A tryptophan on a loop near the end of the chain marked one side of a site on a Micrococcales restriction endonuclease. From there the surface ran across hydrophobic strand residues to the end of an alanine-rich helix. The binder was a nanobody, and both chains were numbered sequentially rather than by an antibody convention.

Target sequence: MPPNHYRAGADFEREVRAHLIRHGYEVIRSAGSKTKVDLLAFKTGQVLVIQCKRNGSLPPAERVEVRRIAALIPTALPLLAARPGITFNMLTGDGPHDRTPWAPDPKETP

Starting nanobody: QVQLQESGGGLVQAGSSLRLACAATGSNLIILYGGWYRQAPGKQRGMVAIINFFGTAEYADSVKGRFTISRDNAKNTVYLQMNSLKPEDTATYYCHALVLVDPGTPSSQRSYWGQGTQVTVSS

Here is the predicted structure of the unmutated complex.
Amino acid sequence: MPPNHYRAGADFEREVRAHLIRHGYEVIRSAGSKTKVDLLAFKTGQVLVIQCKRNGSLPPAERVEVRRIAALIPTALPLLAARPGITFNMLTGDGPHDRTPWAPDPKETP
Amino acid sequence: QVQLQESGGGLVQAGSSLRLACAATGSNLIILYGGWYRQAPGKQRGMVAIINFFGTAEYADSVKGRFTISRDNAKNTVYLQMNSLKPEDTATYYCHALVLVDPGTPSSQRSYWGQGTQVTVSS
Repeated sequence: MPPNHYRAGADFEREVRAHLIRHGYEVIRSAGSKTKVDLLAFKTGQVLVIQCKRNGSLPPAERVEVRRIAALIPTALPLLAARPGITFNMLTGDGPHDRTPWAPDPKETP
Repeated sequence: QVQLQESGGGLVQAGSSLRLACAATGSNLIILYGGWYRQAPGKQRGMVAIINFFGTAEYADSVKGRFTISRDNAKNTVYLQMNSLKPEDTATYYCHALVLVDPGTPSSQRSYWGQGTQVTVSS
């Protein structure tokens, strides 16, 4: 049986969560389909407010909501996670093209 | 290389105003958030004000109503307007910023501190 879009989206959210954990974030994943954002990630001095859309298409109301939530927190960034692989963009405005590529810091090694 | 350059410190009388500036120098960067911290001799460094990407500010209680943080994204500069200065505001003021370097490519954020600027307020 082929996976449905809900399962594929939830799998992607878990993949993004694991990726950020590897980069030193604590990550809380929202439950259910009625939540305002998919992931909240944080570490000392930074919060990430993240919506995951595999196809990179985030509806206008969702773009506004992610940015509104991030604006409440002094160190928060509004992010969209998408395919291919895991690609992050910071939502620099409410428009569909108001995006800037972003990546977490590489984990330091001795 | 990215550097944070503070300016605007000095010696002033109580009740005076100063405006500190913190300019991020380098090419192809965005300040994600910034702030001002201060440290007096024998004290720990403390937050004075921070400003996020959206321009939302937070202040230490001791400066609220007297200090205003702002940012100019075109100049990659964060400002601290300090009004009604008191002798208790005497400290070295440090700029901090989280900066996204090379935002046109997959890029990473990095934290920077300035070297500090002295503010001295005499009675």

All structures and changes in binding were computational predictions, not laboratory measurements.

In the starting model, the nanobody's third binding loop, CDR3, lay against that tryptophan, target W102. CDR1 covered target L77 and M90, while CDR2 met the helix around A71 and the loop at P74. Each variant was compared with the parent, meaning the best design so far.

The first variant, P103Q+S107Y, gave a large predicted loss. Binder P103 had rested on target T100, whereas S107 had no lasting partner, and the variant could not be placed reliably. Removing proline may have loosened CDR3, although the bulky tyrosine could also have been responsible.

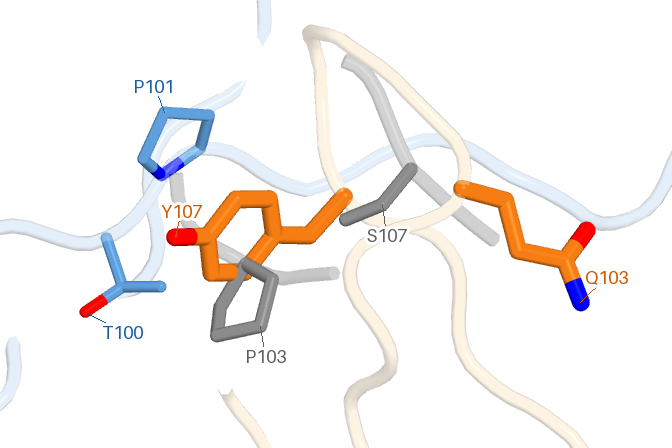
P103Q+S107Y is shown near target T100 and P101, with old side chains gray, new ones orange and target residues blue. Here and below, any dashes link polar atoms that lie close in one sampled model; the text counts only contacts that most of the models share.

With L32T+S108R, the modelled interaction became much weaker. Binder L32 had covered target L77 and M90, while S108 only grazed A103 and D105. No dependable arrangement emerged, but a shorter, more polar threonine would plausibly cover that hydrophobic patch less well.

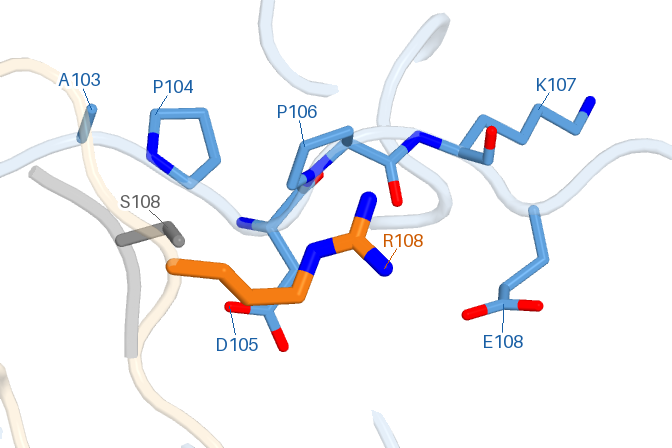
S108R is overlaid on the parent's pose beside target A103 through E108.

S108G+Q109A produced a predicted loss and an uncertain binding position. Binder Q109 had hydrogen-bonded to target Q46 and W102, and through its backbone to D105. Alanine lacks glutamine's side-chain amide, and the neighboring glycine may have added unhelpful flexibility.

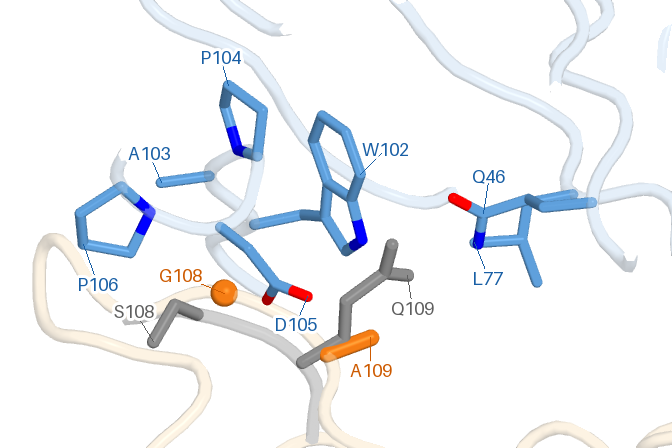
S108G+Q109A is overlaid on the parent's pose near target Q46, W102 and D105.

In CDR2, I50Y+F54T weakened the modelled interaction. Binder I50 had touched target P74, and F54 had nestled among R67, A70, A71 and P78. The new contacts were unclear; threonine may have underfilled that hollow, or tyrosine may have crowded the target's P74.

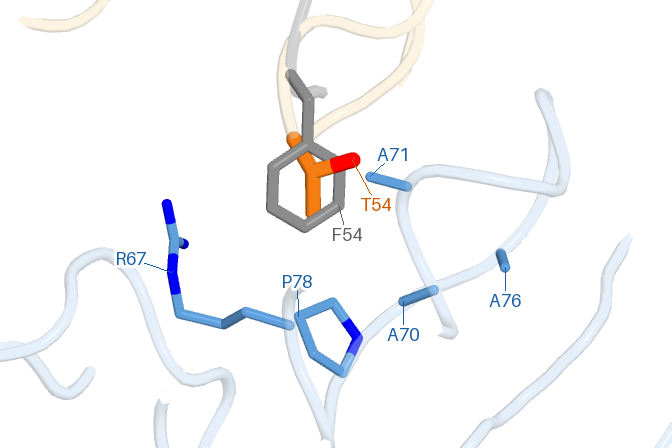
F54T is shown with target R67, A70, A71 and P78.

The single replacement Q109Y caused a large predicted loss, leaving no trustworthy model of the complex. A rigid aromatic ring probably could not reproduce glutamine's hydrogen bonds to target Q46 and W102. Like the earlier alanine variant, this suggested that the amide itself mattered.

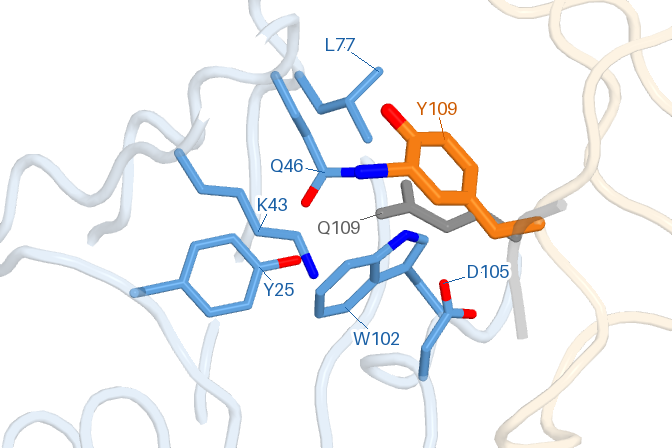
Q109Y is shown among target Q46, L77, W102 and D105.

P106L+S107V made the modelled interaction much weaker and its geometry uncertain. Neither binder residue had held a steady contact, so lost contacts did not explain the result. Proline restricts the backbone, and an effect on CDR3 shape was one possibility.

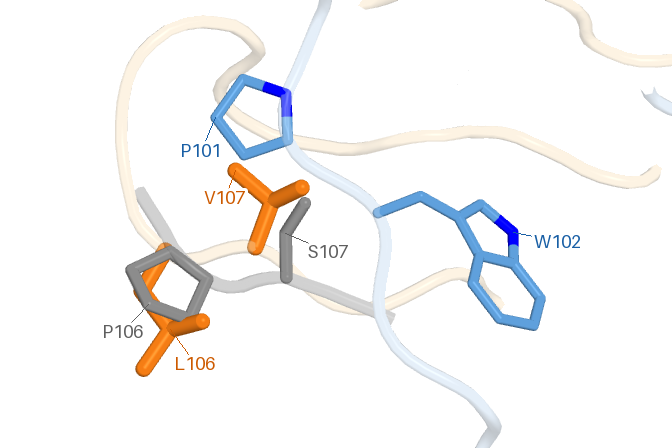
P106L+S107V appears beside target P101 and W102.

A predicted loss followed F54S+E58D, which found no well-defined position on the target. Serine removed the ring that had lain against the target helix, and aspartate shortened a side chain that had reached target P74 while keeping its charge. Either could have reduced packing.

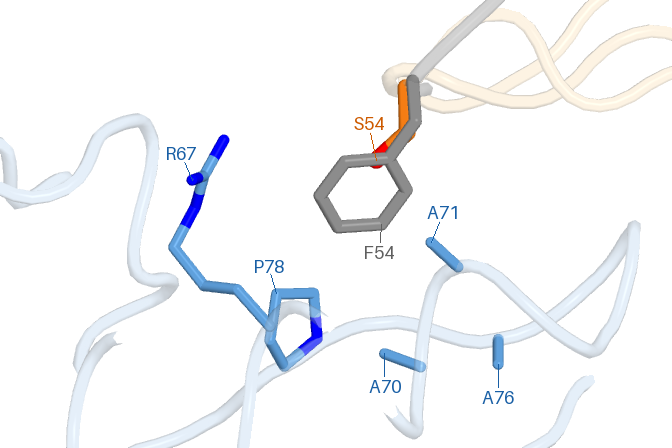
F54S is drawn with target R67, A70, A71 and P78.

For Y33R+S107L, the predicted loss was large. Binder Y33 had hydrogen-bonded to the backbone of target G45 and leaned on T75. The variant's contacts could not be assigned, but flexible, charged arginine seemed a poor substitute for a ring holding a hydroxyl in place.

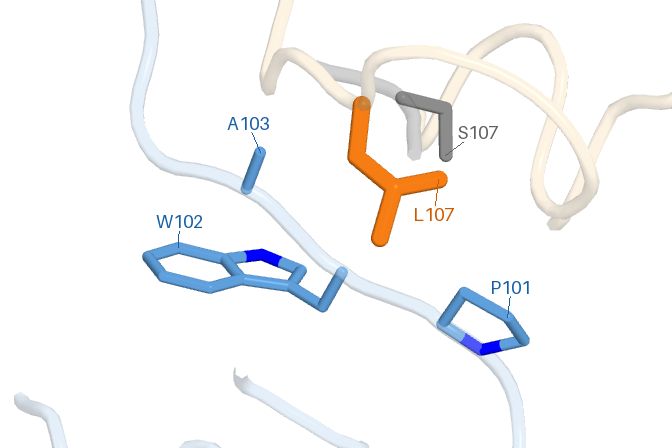
S107L is superimposed on the parent's pose near target P101, W102 and A103.

F54L+L100M gave a predicted gain and replaced the starting design as the parent. Binder L54 kept phenylalanine's partners, target R67, A70, A71 and P78, and M100 still lay against target W102. The unchanged contacts left the gain unexplained, though leucine preserved the hydrophobic character that serine and threonine had given up.

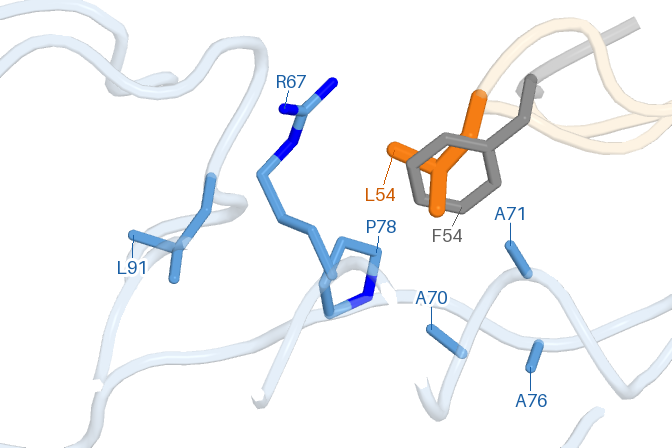
F54L is shown among target R67, A70, A71, P78 and L91.

Adding I50T+L98V strengthened the modelled interaction, and both replacements were carried forward. Binder position 50 lost its contact with target P74, and position 98 no longer brushed G45 and Q46. Meanwhile, binder Y33 gained packing against target L77. The smaller side chains may have allowed it to settle closer.

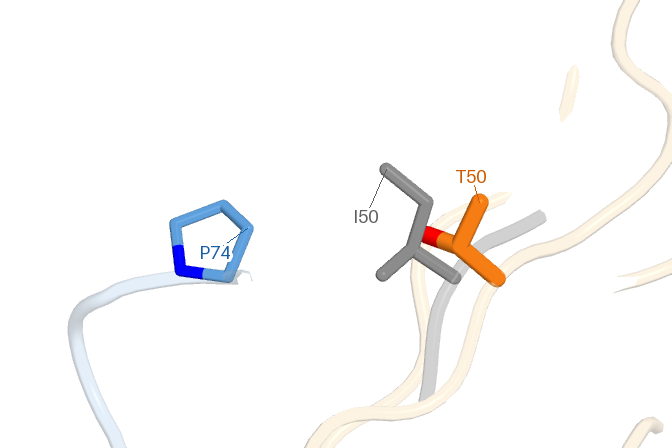
I50T is shown with target P74.

In CDR1, I30L+L32F brought a large predicted loss, with no reliable placement. Binder I30 had sat on target T100, and L32 on L77 and M90. Both replacements remained hydrophobic, which suggested that size or branching mattered at one or both positions.

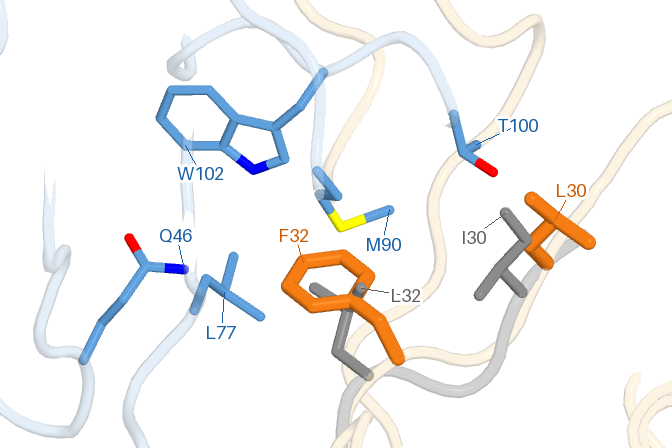
I30L+L32F appears with target L77, M90, T100 and W102.

The modelled interaction grew much weaker with Y33K+F53Y. Binder K33 lost the hydrogen bond to target G45 and the packing on L77, and only skimmed T75. Binder Y53 kept target L77, P78 and M90 but lost T92. Elsewhere, binder N52 lost its hydrogen bonds to the backbone of target A71 and I73, and binder M100 left target M90, suggesting a wider shift of the interface.

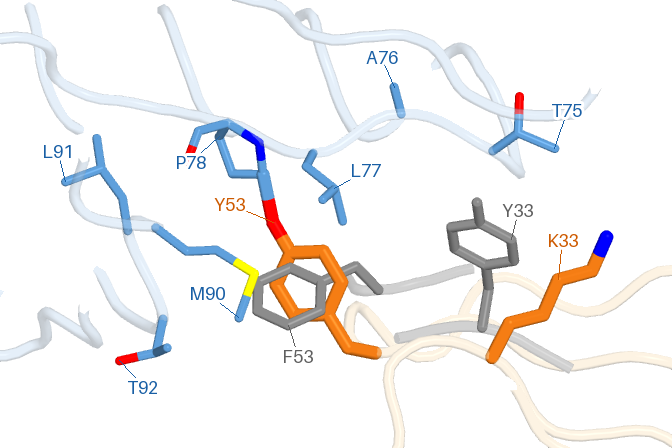
Y33K+F53Y is drawn with target T75, L77, P78, M90 and T92.

F53S+T105I led to a large predicted loss and an unresolved binding mode. Binder F53 had spanned target L77, P78, M90 and T92, whereas T105 scarcely reached A103. Losing the broad ring was the likelier cause, although neither replacement was tested alone.

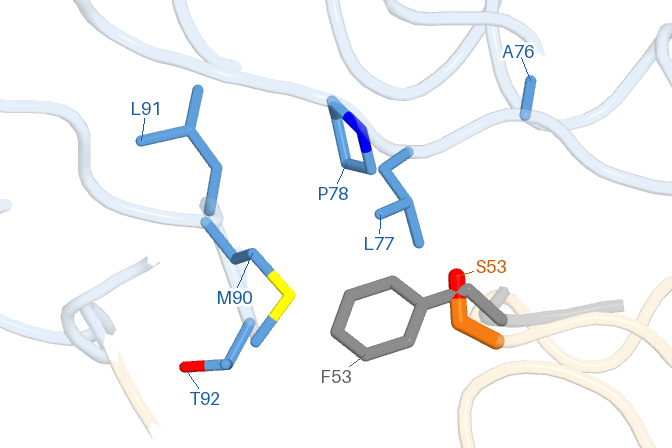
F53S is overlaid on the parent's pose with target L77, P78, M90 and T92.

L32Y+Y33R greatly weakened the modelled interaction, and the nanobody had no dependable position. Tyrosine added bulk and a hydroxyl where leucine had met target L77 and M90. Arginine again removed the side chain bonded to target G45. Either change might have unseated CDR1.

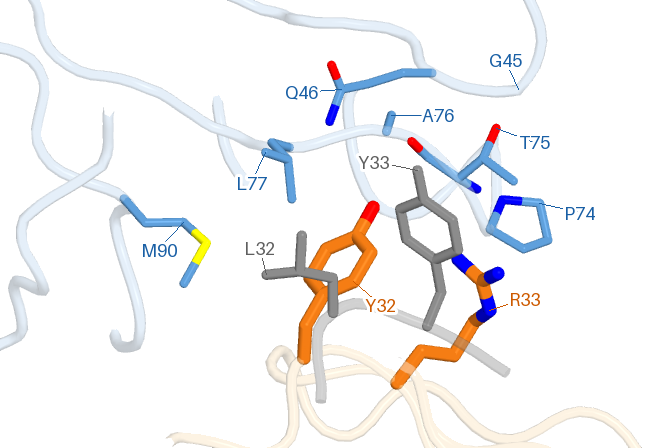
L32Y+Y33R is shown near target G45, T75, L77 and M90.

With I30F+G104R came a large predicted loss. Binder I30 had contacted target T100, and G104 had lightly touched P101 and W102. The new geometry was uncertain, but both replacements added volume, and arginine might not have tolerated a backbone turn available to glycine.

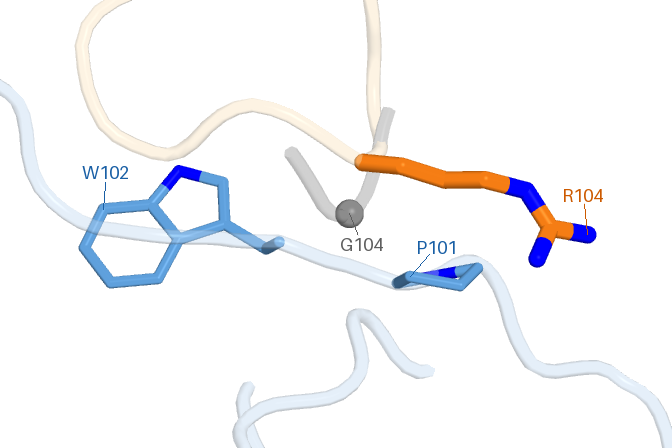
G104R is superimposed on the parent's pose beside target P101 and W102.

Y33F+L54Q resulted in a predicted loss. Lacking the hydroxyl, binder F33 lost the bond to target G45 and lay on P74 instead of T75 and L77. Binder Q54 formed hydrogen bonds to target R67 but left A70. Binder N52 also lost its bond to target I73, and binder M100 its contact with W102. The new hydrogen bonds apparently did not repay what was lost.

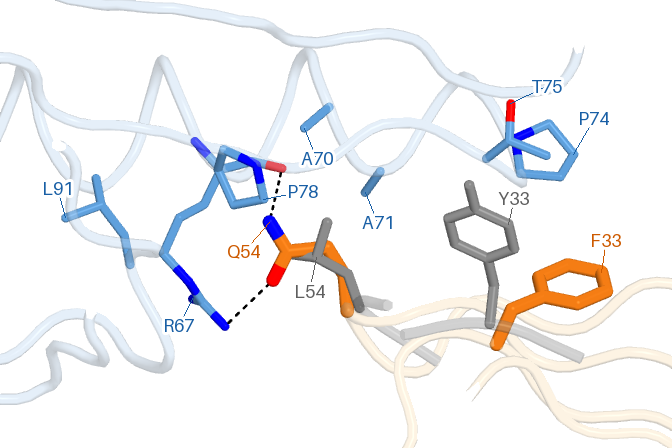
Y33F+L54Q appears with target R67, A70, A71, P74 and T75.

S108H left the modelled interaction essentially unchanged and was not kept. Serine had grazed target D105; histidine rested on target P106, and binder Q109 gained a hydrogen bond to D105. Extra contacts on this loop near the chain's end seemed to add little.

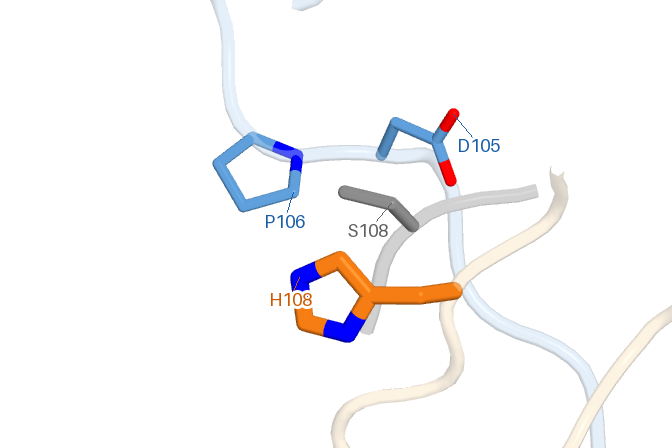
S108H is shown beside target D105 and P106.

E58F produced a large predicted gain and was retained. Glutamate had made only glancing contact with target P74, whereas phenylalanine lay against both I73 and P74. An uncharged ring probably suited this hydrophobic loop better than the carboxylate of either glutamate or aspartate. The gain came even though binder M100 lost its contact with target W102.

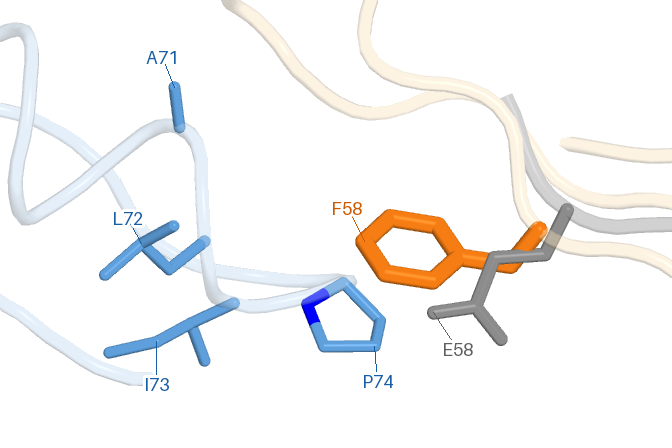
E58F is drawn with target A71, L72, I73 and P74.

The best design overall was I50T+F54L+E58F+L98V+L100M, with a confidently modelled interface and a large predicted gain over the start.

Final nanobody: QVQLQESGGGLVQAGSSLRLACAATGSNLIILYGGWYRQAPGKQRGMVATINFLGTAFYADSVKGRFTISRDNAKNTVYLQMNSLKPEDTATYYCHAVVMVDPGTPSSQRSYWGQGTQVTVSS

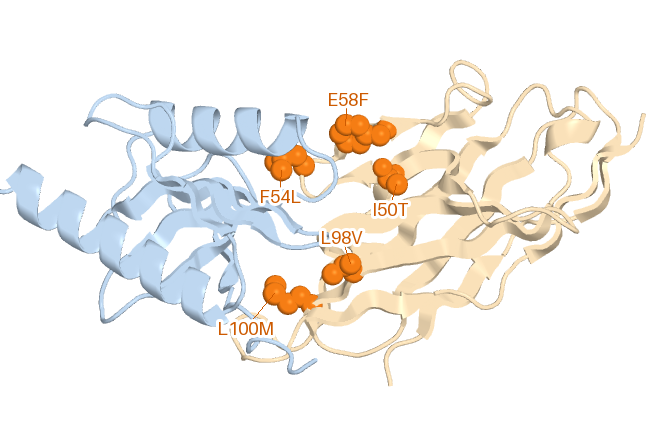
The final complex is shown with the target pale blue, the binder pale orange and side chains that differ from the start as orange spheres.

For this target, the predictions favored well-fitted hydrophobic side chains supported by specific hydrogen bonds. The clearest preferences, each tested alone, were for phenylalanine at binder position 58 against target I73 and P74, and glutamine at 109 bonded to target Q46 and W102. Paired replacements suggested leucine at binder position 54 against the helix, L32 and F53 over target L77 and M90, I30 on target T100, and smaller residues at 50 and 98. The favored model also placed binder M100 on target M90, and bonded binder Y33, N52 and T56 to the target backbone.

The predictions disfavored variants with polar residues at binder positions 53 or 54, an acid at 58, aromatic bulk at 30 or 32, or any of the tested substitutes for Y33 or Q109. They also favored leaving the prolines and glycine at the tip of CDR3 intact, even where these made little contact.